# Editing a minibinder against Enhancer of rudimentary homolog

The target was Enhancer of rudimentary homolog.

Target sequence: MSHTILLVQPTKRPEGRTYADYESVNECMEGVCKMYEEHLKRMNPNSPSITYDISQLFDFIDDLADLSCLVYRADTQTYQPYNKDWIKEKIYVLLRRQAQQAGK

Starting binder sequence: MKNRFSAKTPEEIDKKLINFLVRHFKKKSKENRQKAIDALKEQAKEMPVGGKFFYEKLIKAYEEAQ

The predicted pose of the binder on its target:
Amino acid sequence: MSHTILLVQPTKRPEGRTYADYESVNECMEGVCKMYEEHLKRMNPNSPSITYDISQLFDFIDDLADLSCLVYRADTQTYQPYNKDWIKEKIYVLLRRQAQQAGK
Amino acid sequence: MKNRFSAKTPEEIDKKLINFLVRHFKKKSKENRQKAIDALKEQAKEMPVGGKFFYEKLIKAYEEAQ
Repeated sequence: MSHTILLVQPTKRPEGRTYADYESVNECMEGVCKMYEEHLKRMNPNSPSITYDISQLFDFIDDLADLSCLVYRADTQTYQPYNKDWIKEKIYVLLRRQAQQAGK
Repeated sequence: MKNRFSAKTPEEIDKKLINFLVRHFKKKSKENRQKAIDALKEQAKEMPVGGKFFYEKLIKAYEEAQ
């Protein structure tokens, strides 16, 4: 269980930065997915459901000026920063696991 | 899920987050404080100029708190 702080800057303007925190890395990655899903709802308000492939999510992440997180490490008592590529990898693992569990 | 860093402006949010992180930073050993600074500097090198604004502020705050 690692306190995780997500930092989002959609454009080059620092005024647009947002932050959220989570009790775990997995919860943070779910938060990133939800952020994209809310974006899709705003762009497609008449759609009864939201679907996307992972490449669409990753393109959205790539277009953000900044997406990073700070993950608490108990062994060093420090917050370790991680970049977009790390976040994309963790999201891939999360979504793959959720797809496998959906057959239960 | 809680958002302990929410506020009216990005500047206020930055201050709350930086203050929180500095409180944790000050509790660390000298070695662990330097590791934290080094990690932030490595992260900042790989970001676009606009994206690294927060990390540069945090690095400065850590260096001043040492």

All structures and outcomes here were computed by structure prediction, and none was measured in an experiment.

## Trial 1: Q43A

Q43A left predicted affinity about the same, so the starting sequence remained the working design. In the binder's second helix, Gln43 had lain against target Pro81, Tyr82 and Asn83 and hydrogen-bonded to the Tyr82 backbone. Alanine reached only Pro81, which suggested that the longer side chain's other contacts were dispensable.

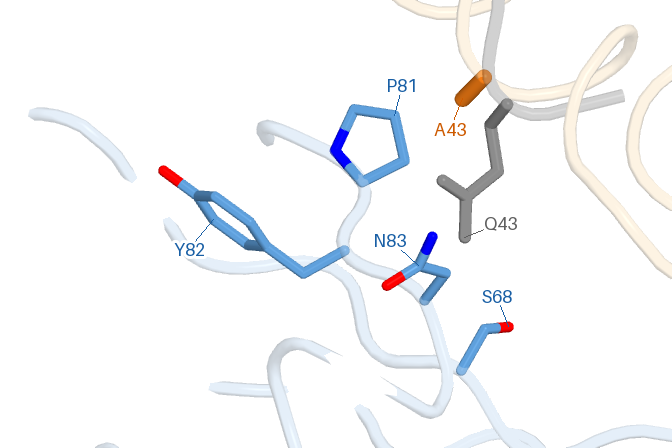
Q43A, with the old side chain in gray, the new one in orange, and target Ser68, Pro81, Tyr82 and Asn83 in blue. The close-ups each come from a single predicted structure, whose polar contacts are dashed; the discussion ignores those that don't recur across predictions.

## Trial 2: K28A+G51L

K28A+G51L gave a far better predicted binder and became the working design. Gly51, in the binder's third helix, had only grazed the target. Leucine settled against target Leu7, Gln9, Arg17, Asp66 and Leu67, with a backbone hydrogen bond to Gln9. Meanwhile, the loop edit removed binder Lys28's packing on target Gln77 and Thr78 and its bond to the Gln77 backbone. Filling empty space with a hydrophobic side chain was the likelier source of the gain, although neither edit was tested alone.

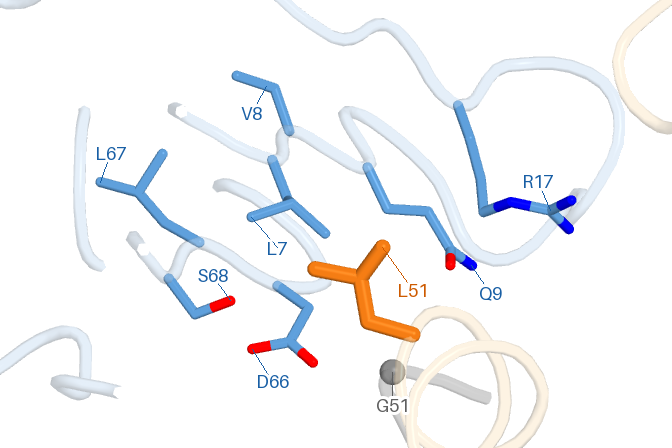
G51L among target Leu7, Gln9, Arg17, Asp66 and Leu67.

## Trial 3: R4K+A28S

With R4K+A28S, the binder was predicted to bind about as well as the working design, and the pair was set aside. Lysine preserved the positive charge at binder loop position 4 and its salt bridge to target Asp21. Binder Ser28, like the alanine before it, merely skimmed target Thr76, Gln77 and Thr78.

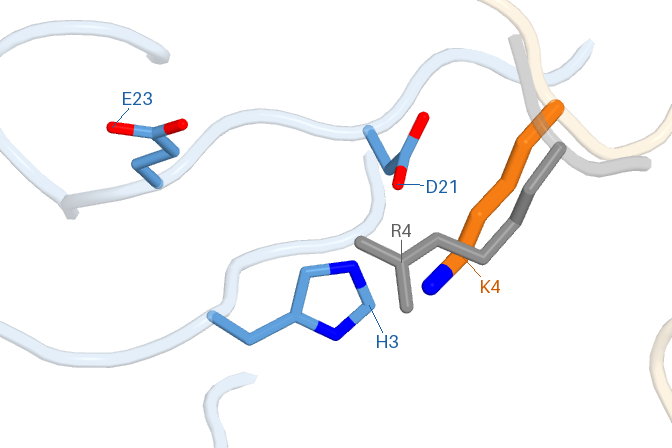
R4K beside target His3, Asp21 and Glu23.

## Trial 4: M47T

M47T made no appreciable difference to predicted affinity and was not kept. Binder Met47, in the loop before the third helix, had only brushed target Asp66 and Ser68, and threonine brushed Asp66 alone. There was apparently little contact to lose.

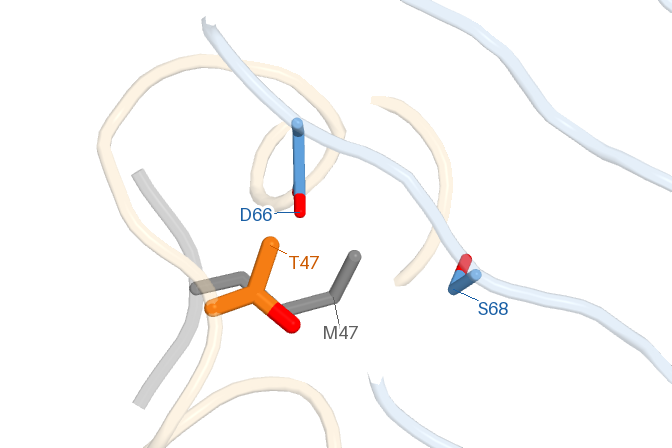
M47T near target Asp66 and Ser68.

## Trial 5: N3Y+L40W

Predicted affinity was far lower with N3Y+L40W, and the working design stood. Binder Tyr3 rested on target Ala20 but lacked asparagine's hydrogen bond to the target's Tyr19 backbone. In the second helix, binder Trp40 kept leucine's contact with target Pro81 and added Leu70, while binder Tyr55 lost its hold on Pro81. The large ring may have crowded its neighbours, but the missing hydrogen bond could also have mattered.

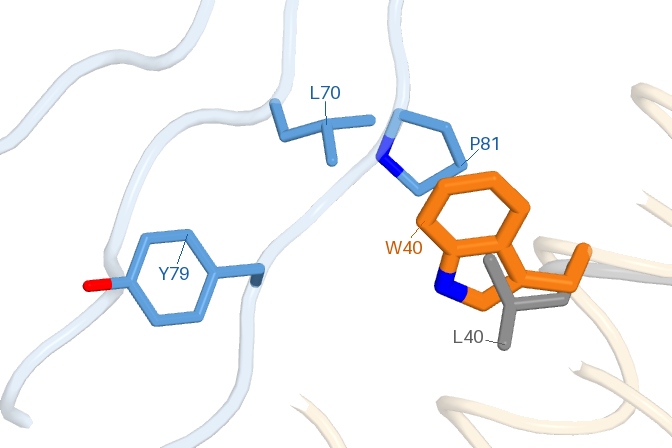
L40W with target Leu70, Tyr79 and Pro81.

## Trial 6: R4N+H24I

R4N+H24I was a comparable predicted binder and was not carried forward. Binder Asn4 gave up arginine's salt bridge to target Asp21 and its contact with His3. In the first helix, binder Ile24 retained histidine's contact with target Tyr79 and also reached Tyr72. Either the salt bridge was worth little or the added packing offset its loss.

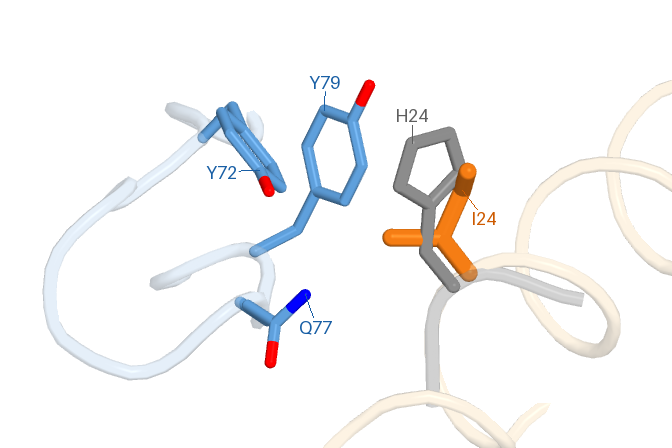
H24I beside target Tyr72, Gln77 and Tyr79.

## Trial 7: R4L+G50N

The R4L+G50N variant was predicted to bind worse and was dropped. Binder Leu4 lost arginine's contacts with target His3 and Asp21, while binder Asn50 pressed against target Gln9, which glycine had hardly met. The same arginine contacts had been lost without a net penalty in trial 6, so suspicion leaned toward G50N. Glycine allows backbone shapes that other residues resist, which might have mattered at the start of the third helix.

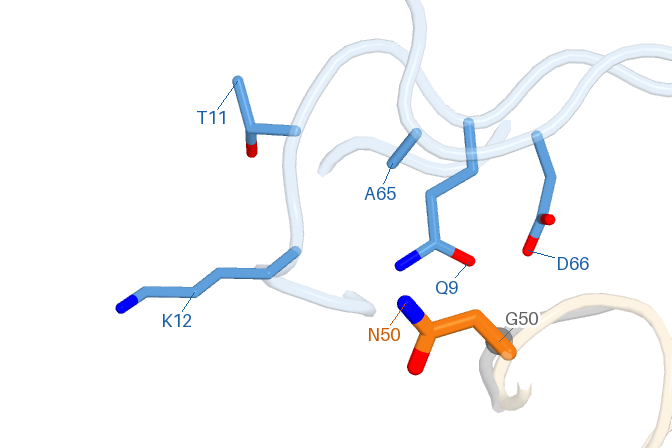
G50N near target Gln9, Thr11, Lys12, Ala65 and Asp66.

## Trial 8: L40K+L51V

L40K+L51V produced a far poorer predicted binder, and neither edit was retained. Binder Val51 touched target Ala65 and Asp66 but lost leucine's contacts with Leu7, Gln9, Arg17 and Leu67. Binder Lys40 still lay on target Pro81, bringing a charge to a nonpolar contact. Both changes could have hurt, and a cost for shortening position 51 would agree with trial 2.

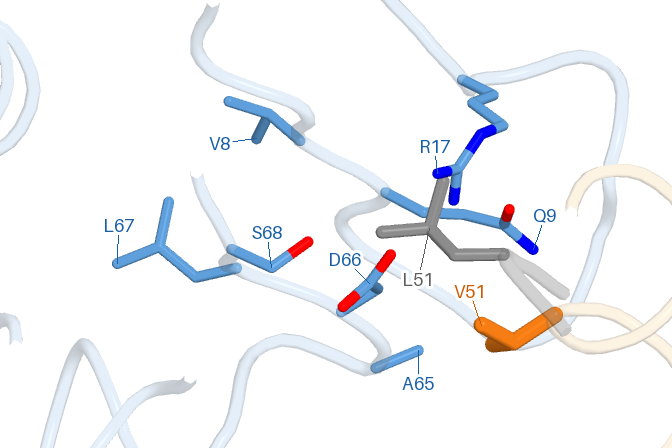
L51V with target Gln9, Arg17, Ala65, Asp66 and Leu67.

## Trial 9: Q43I+M47Q

Predicted affinity held steady with Q43I+M47Q, leaving the working design in place. Binder Ile43 covered target Pro81, Tyr82 and Asn83 without glutamine's hydrogen bond, again suggesting that this bond was optional. Binder Gln47, like methionine, made only glancing contact around target Asp66 and Ser68.

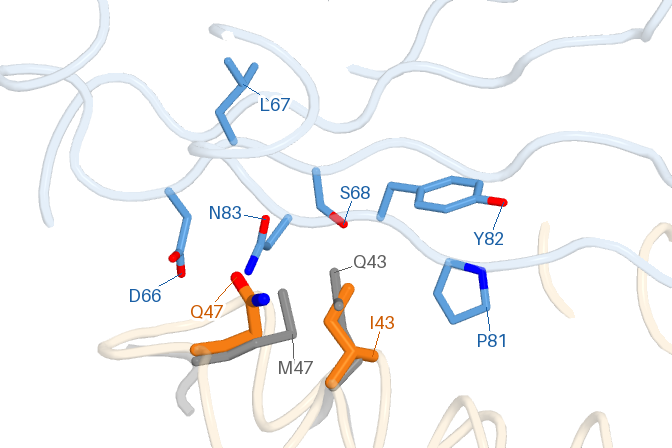
Q43I+M47Q alongside target Asp66, Ser68, Pro81, Tyr82 and Asn83.

## Trial 10: K27Y

K27Y was predicted to bind much as before and was not adopted. At this position in the binder's first helix, both lysine and tyrosine scarcely reached target Gln77. The aromatic ring probably had too little target surface nearby to be useful.

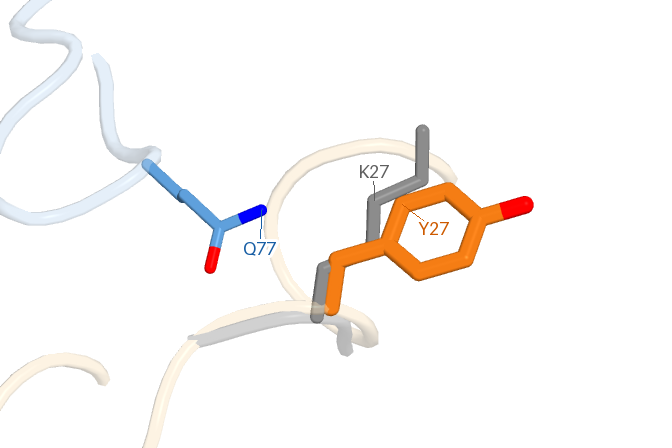
K27Y near target Gln77.

## Trial 11: M1S+P48K

Predicted affinity was higher with M1S+P48K, and both edits entered the working design. Binder Ser1 met target Tyr22, where methionine had made no lasting contact, and binder Lys2 gained a backbone-to-backbone hydrogen bond with target Asp21.

In the loop before the third helix, binder Lys48 replaced proline's packing on target Asp66 with a backbone hydrogen bond to it. Proline lacks an amide hydrogen, so replacing it can supply a new donor. Either site, or both, could have accounted for the gain.

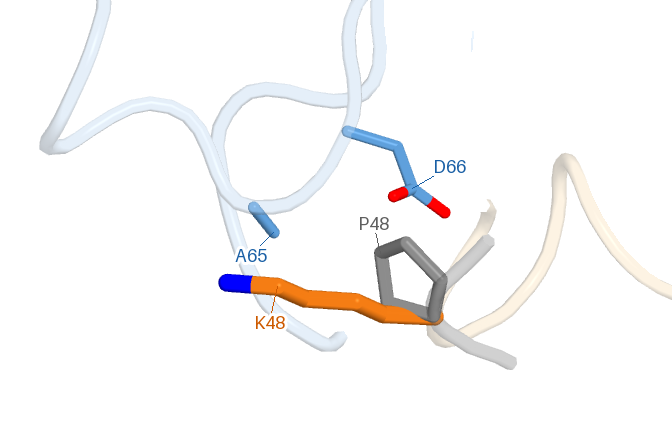
P48K beside target Ala65 and Asp66.

## Trial 12: D14T+V49G

D14T+V49G roughly matched the new working design in predicted affinity and was set aside. In the first helix, binder Thr14 kept aspartate's hydrogen bond to target Tyr19 but lost the salt bridge to Arg17. Binder Gly49 shed valine's packing on target Gln9, Ala65 and Asp66 while keeping its backbone bond to Asp66. The surviving hydrogen bonds may have been the more useful contacts.

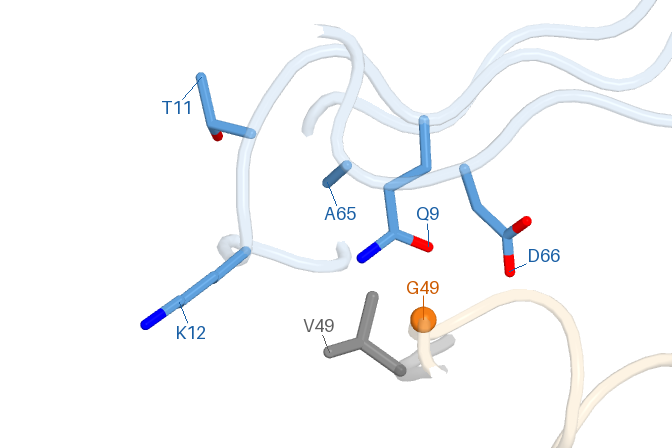
V49G with target Gln9, Lys12, Ala65 and Asp66.

## Trial 13: F53E

F53E yielded neither a better nor a poorer predicted binder, so phenylalanine stayed. In the working design, Phe53 of the third helix had no consistent contact with the target. Glutamate offered a charge complementary to target Arg17 but only grazed it, forming no salt bridge.

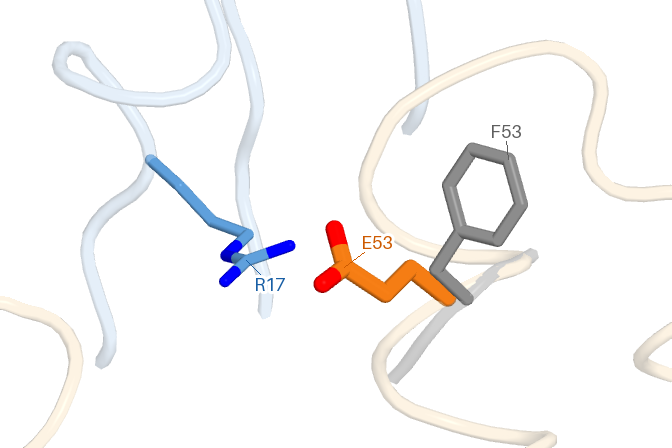
F53E near target Arg17.

## Trial 14: N32T+M47Y

N32T+M47Y lowered predicted affinity and was discarded. Binder Thr32 rested on target Thr76 as asparagine had. Binder Tyr47 kept the packing that methionine by then made on target Asp66 and Ser68, and added a hydrogen bond to Ser68. Elsewhere, binder Leu21 and Ala36 lost contact with target Leu70 and Thr78, respectively. A shift in how the helices sat may have outweighed the new bond, though neither edit could be singled out.

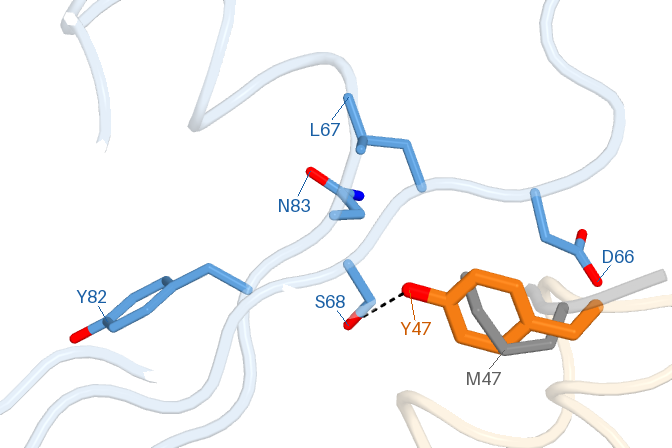
M47Y among target Asp66, Leu67, Ser68, Tyr82 and Asn83.

## Trial 15: N3Q+R4Y

Little changed in predicted affinity with N3Q+R4Y, and the pair was not kept. Binder position 3 lost its backbone hydrogen bond to target Asp21. Binder Tyr4 exchanged arginine's salt bridge for packing and a backbone bond to that same aspartate. A positive charge at position 4 again appeared unnecessary.

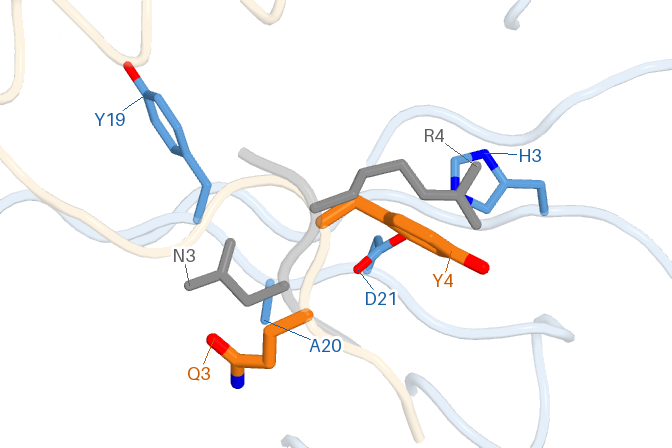
N3Q+R4Y beside target His3, Tyr19, Ala20 and Asp21.

## Trial 16: I13A

The I13A variant was predicted to bind better and became the working design. Alanine, in the binder's first helix, still lay against target Tyr19 as isoleucine had. Nearby, binder Pro10 gained contact with target Glu15 and Arg17, and binder Asp14 gained packing on Tyr19. The smaller residue, which also favours helices, probably let this stretch sit more snugly on the target.

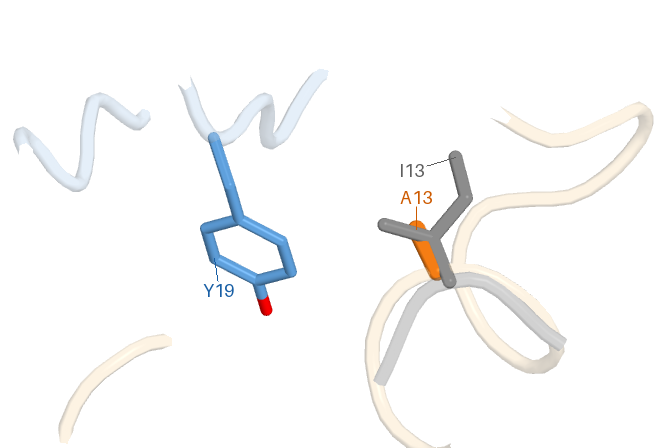
I13A against target Tyr19.

## Trial 17: A36Y+Y55N

A36Y+Y55N was predicted to bind far worse, so the working design was unchanged. In the third helix, binder Tyr55 had hydrogen-bonded to target Ser68 and nestled against Ser68, Leu70 and Pro81. Asparagine kept none of this. In the second helix, binder Tyr36 retained alanine's contact with target Thr78 and added packing on Tyr79 and a bond to its backbone. Losing the ring at position 55 was a plausible cause, but extra bulk at 36 could not be excluded.

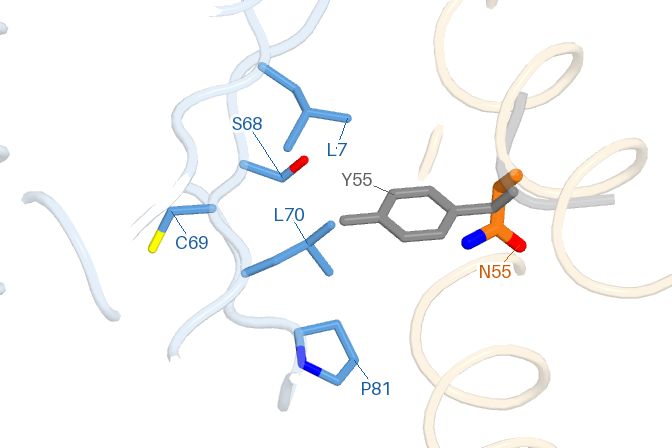
Y55N with target Leu7, Ser68, Leu70 and Pro81.

## Trial 18: Q43S

Q43S left predicted affinity essentially level and was not adopted. Binder Ser43 held on to target Pro81 but no longer reached Tyr82 or Asn83. This echoed the alanine in trial 1 and supported the view that a short side chain sufficed here.

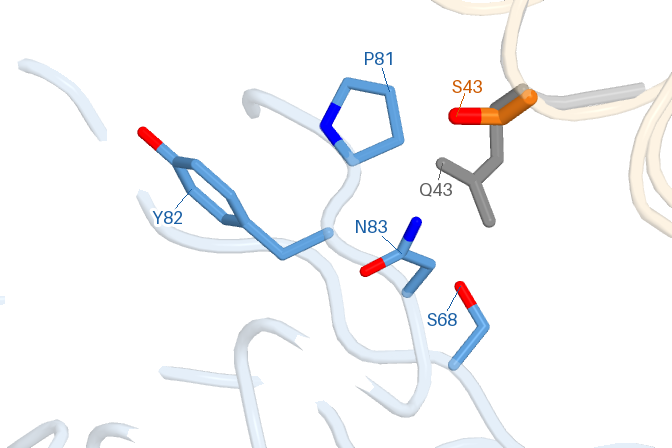
Q43S near target Ser68, Pro81, Tyr82 and Asn83.

## Trial 19: L17V+F20H

L17V+F20H gave a similar predicted binder, and neither edit was carried forward. In the first helix, binder Val17 preserved leucine's contacts with target Ile5 and Tyr19. Binder His20 lost phenylalanine's contacts with target His3 and Ile5 but stayed on Tyr79 and hydrogen-bonded to it. The polar contact may have compensated for the reduced packing.

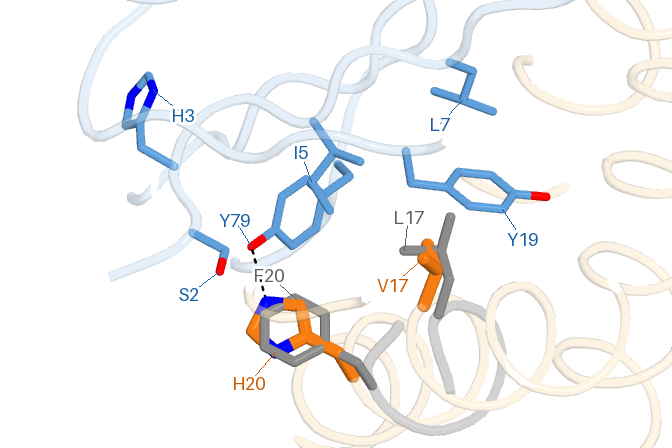
L17V+F20H among target His3, Ile5, Leu7, Tyr19 and Tyr79.

## The final design

The best design overall came from trial 16 and carried M1S+I13A+K28A+P48K+G51L. Its predicted affinity was far higher than that of the start, and its interface was modelled with confidence.

Final sequence: SKNRFSAKTPEEADKKLINFLVRHFKKASKENRQKAIDALKEQAKEMKVGLKFFYEKLIKAYEEAQ

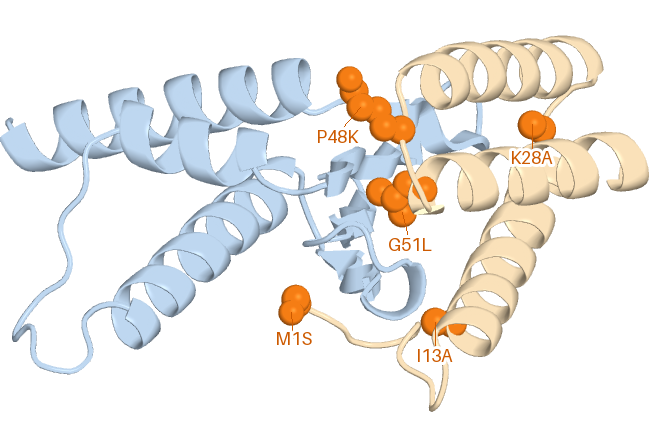
The final complex, with the target in pale blue, the binder in pale orange and side chains that differ from the start as orange spheres.

## What this target wants from a binder

The predictions favoured hydrophobic coverage of the target's strands. The strongest candidates for anchors were binder Leu51, against target Leu7 and Leu67, and binder Tyr55, across target Ser68, Leu70 and Pro81, although both were edited only in pairs. Binder Phe5, Leu17, Phe20, Leu21, Leu40 and Phe54 extended this coverage over a surface that included target Ile5, Tyr19 and Tyr79. At binder position 13, a single edit showed a preference for alanine over the bulkier isoleucine.

Around that core, the favoured design used its loop backbones to hydrogen-bond with target Asp21 and Asp66, and had serine at position 1, lysine at 48 and glycine at 50. Binder positions 27, 43 and 53 tolerated the replacements tried, and the salt bridges from positions 4 and 14 appeared optional.

The predictions disfavoured variants that shortened Leu51 or Tyr55, put tryptophan or lysine at 40, placed tyrosine at 3, 36 or 47, or combined Leu4 with Asn50. All of these came from paired edits, so each is a caution rather than a verdict on one residue.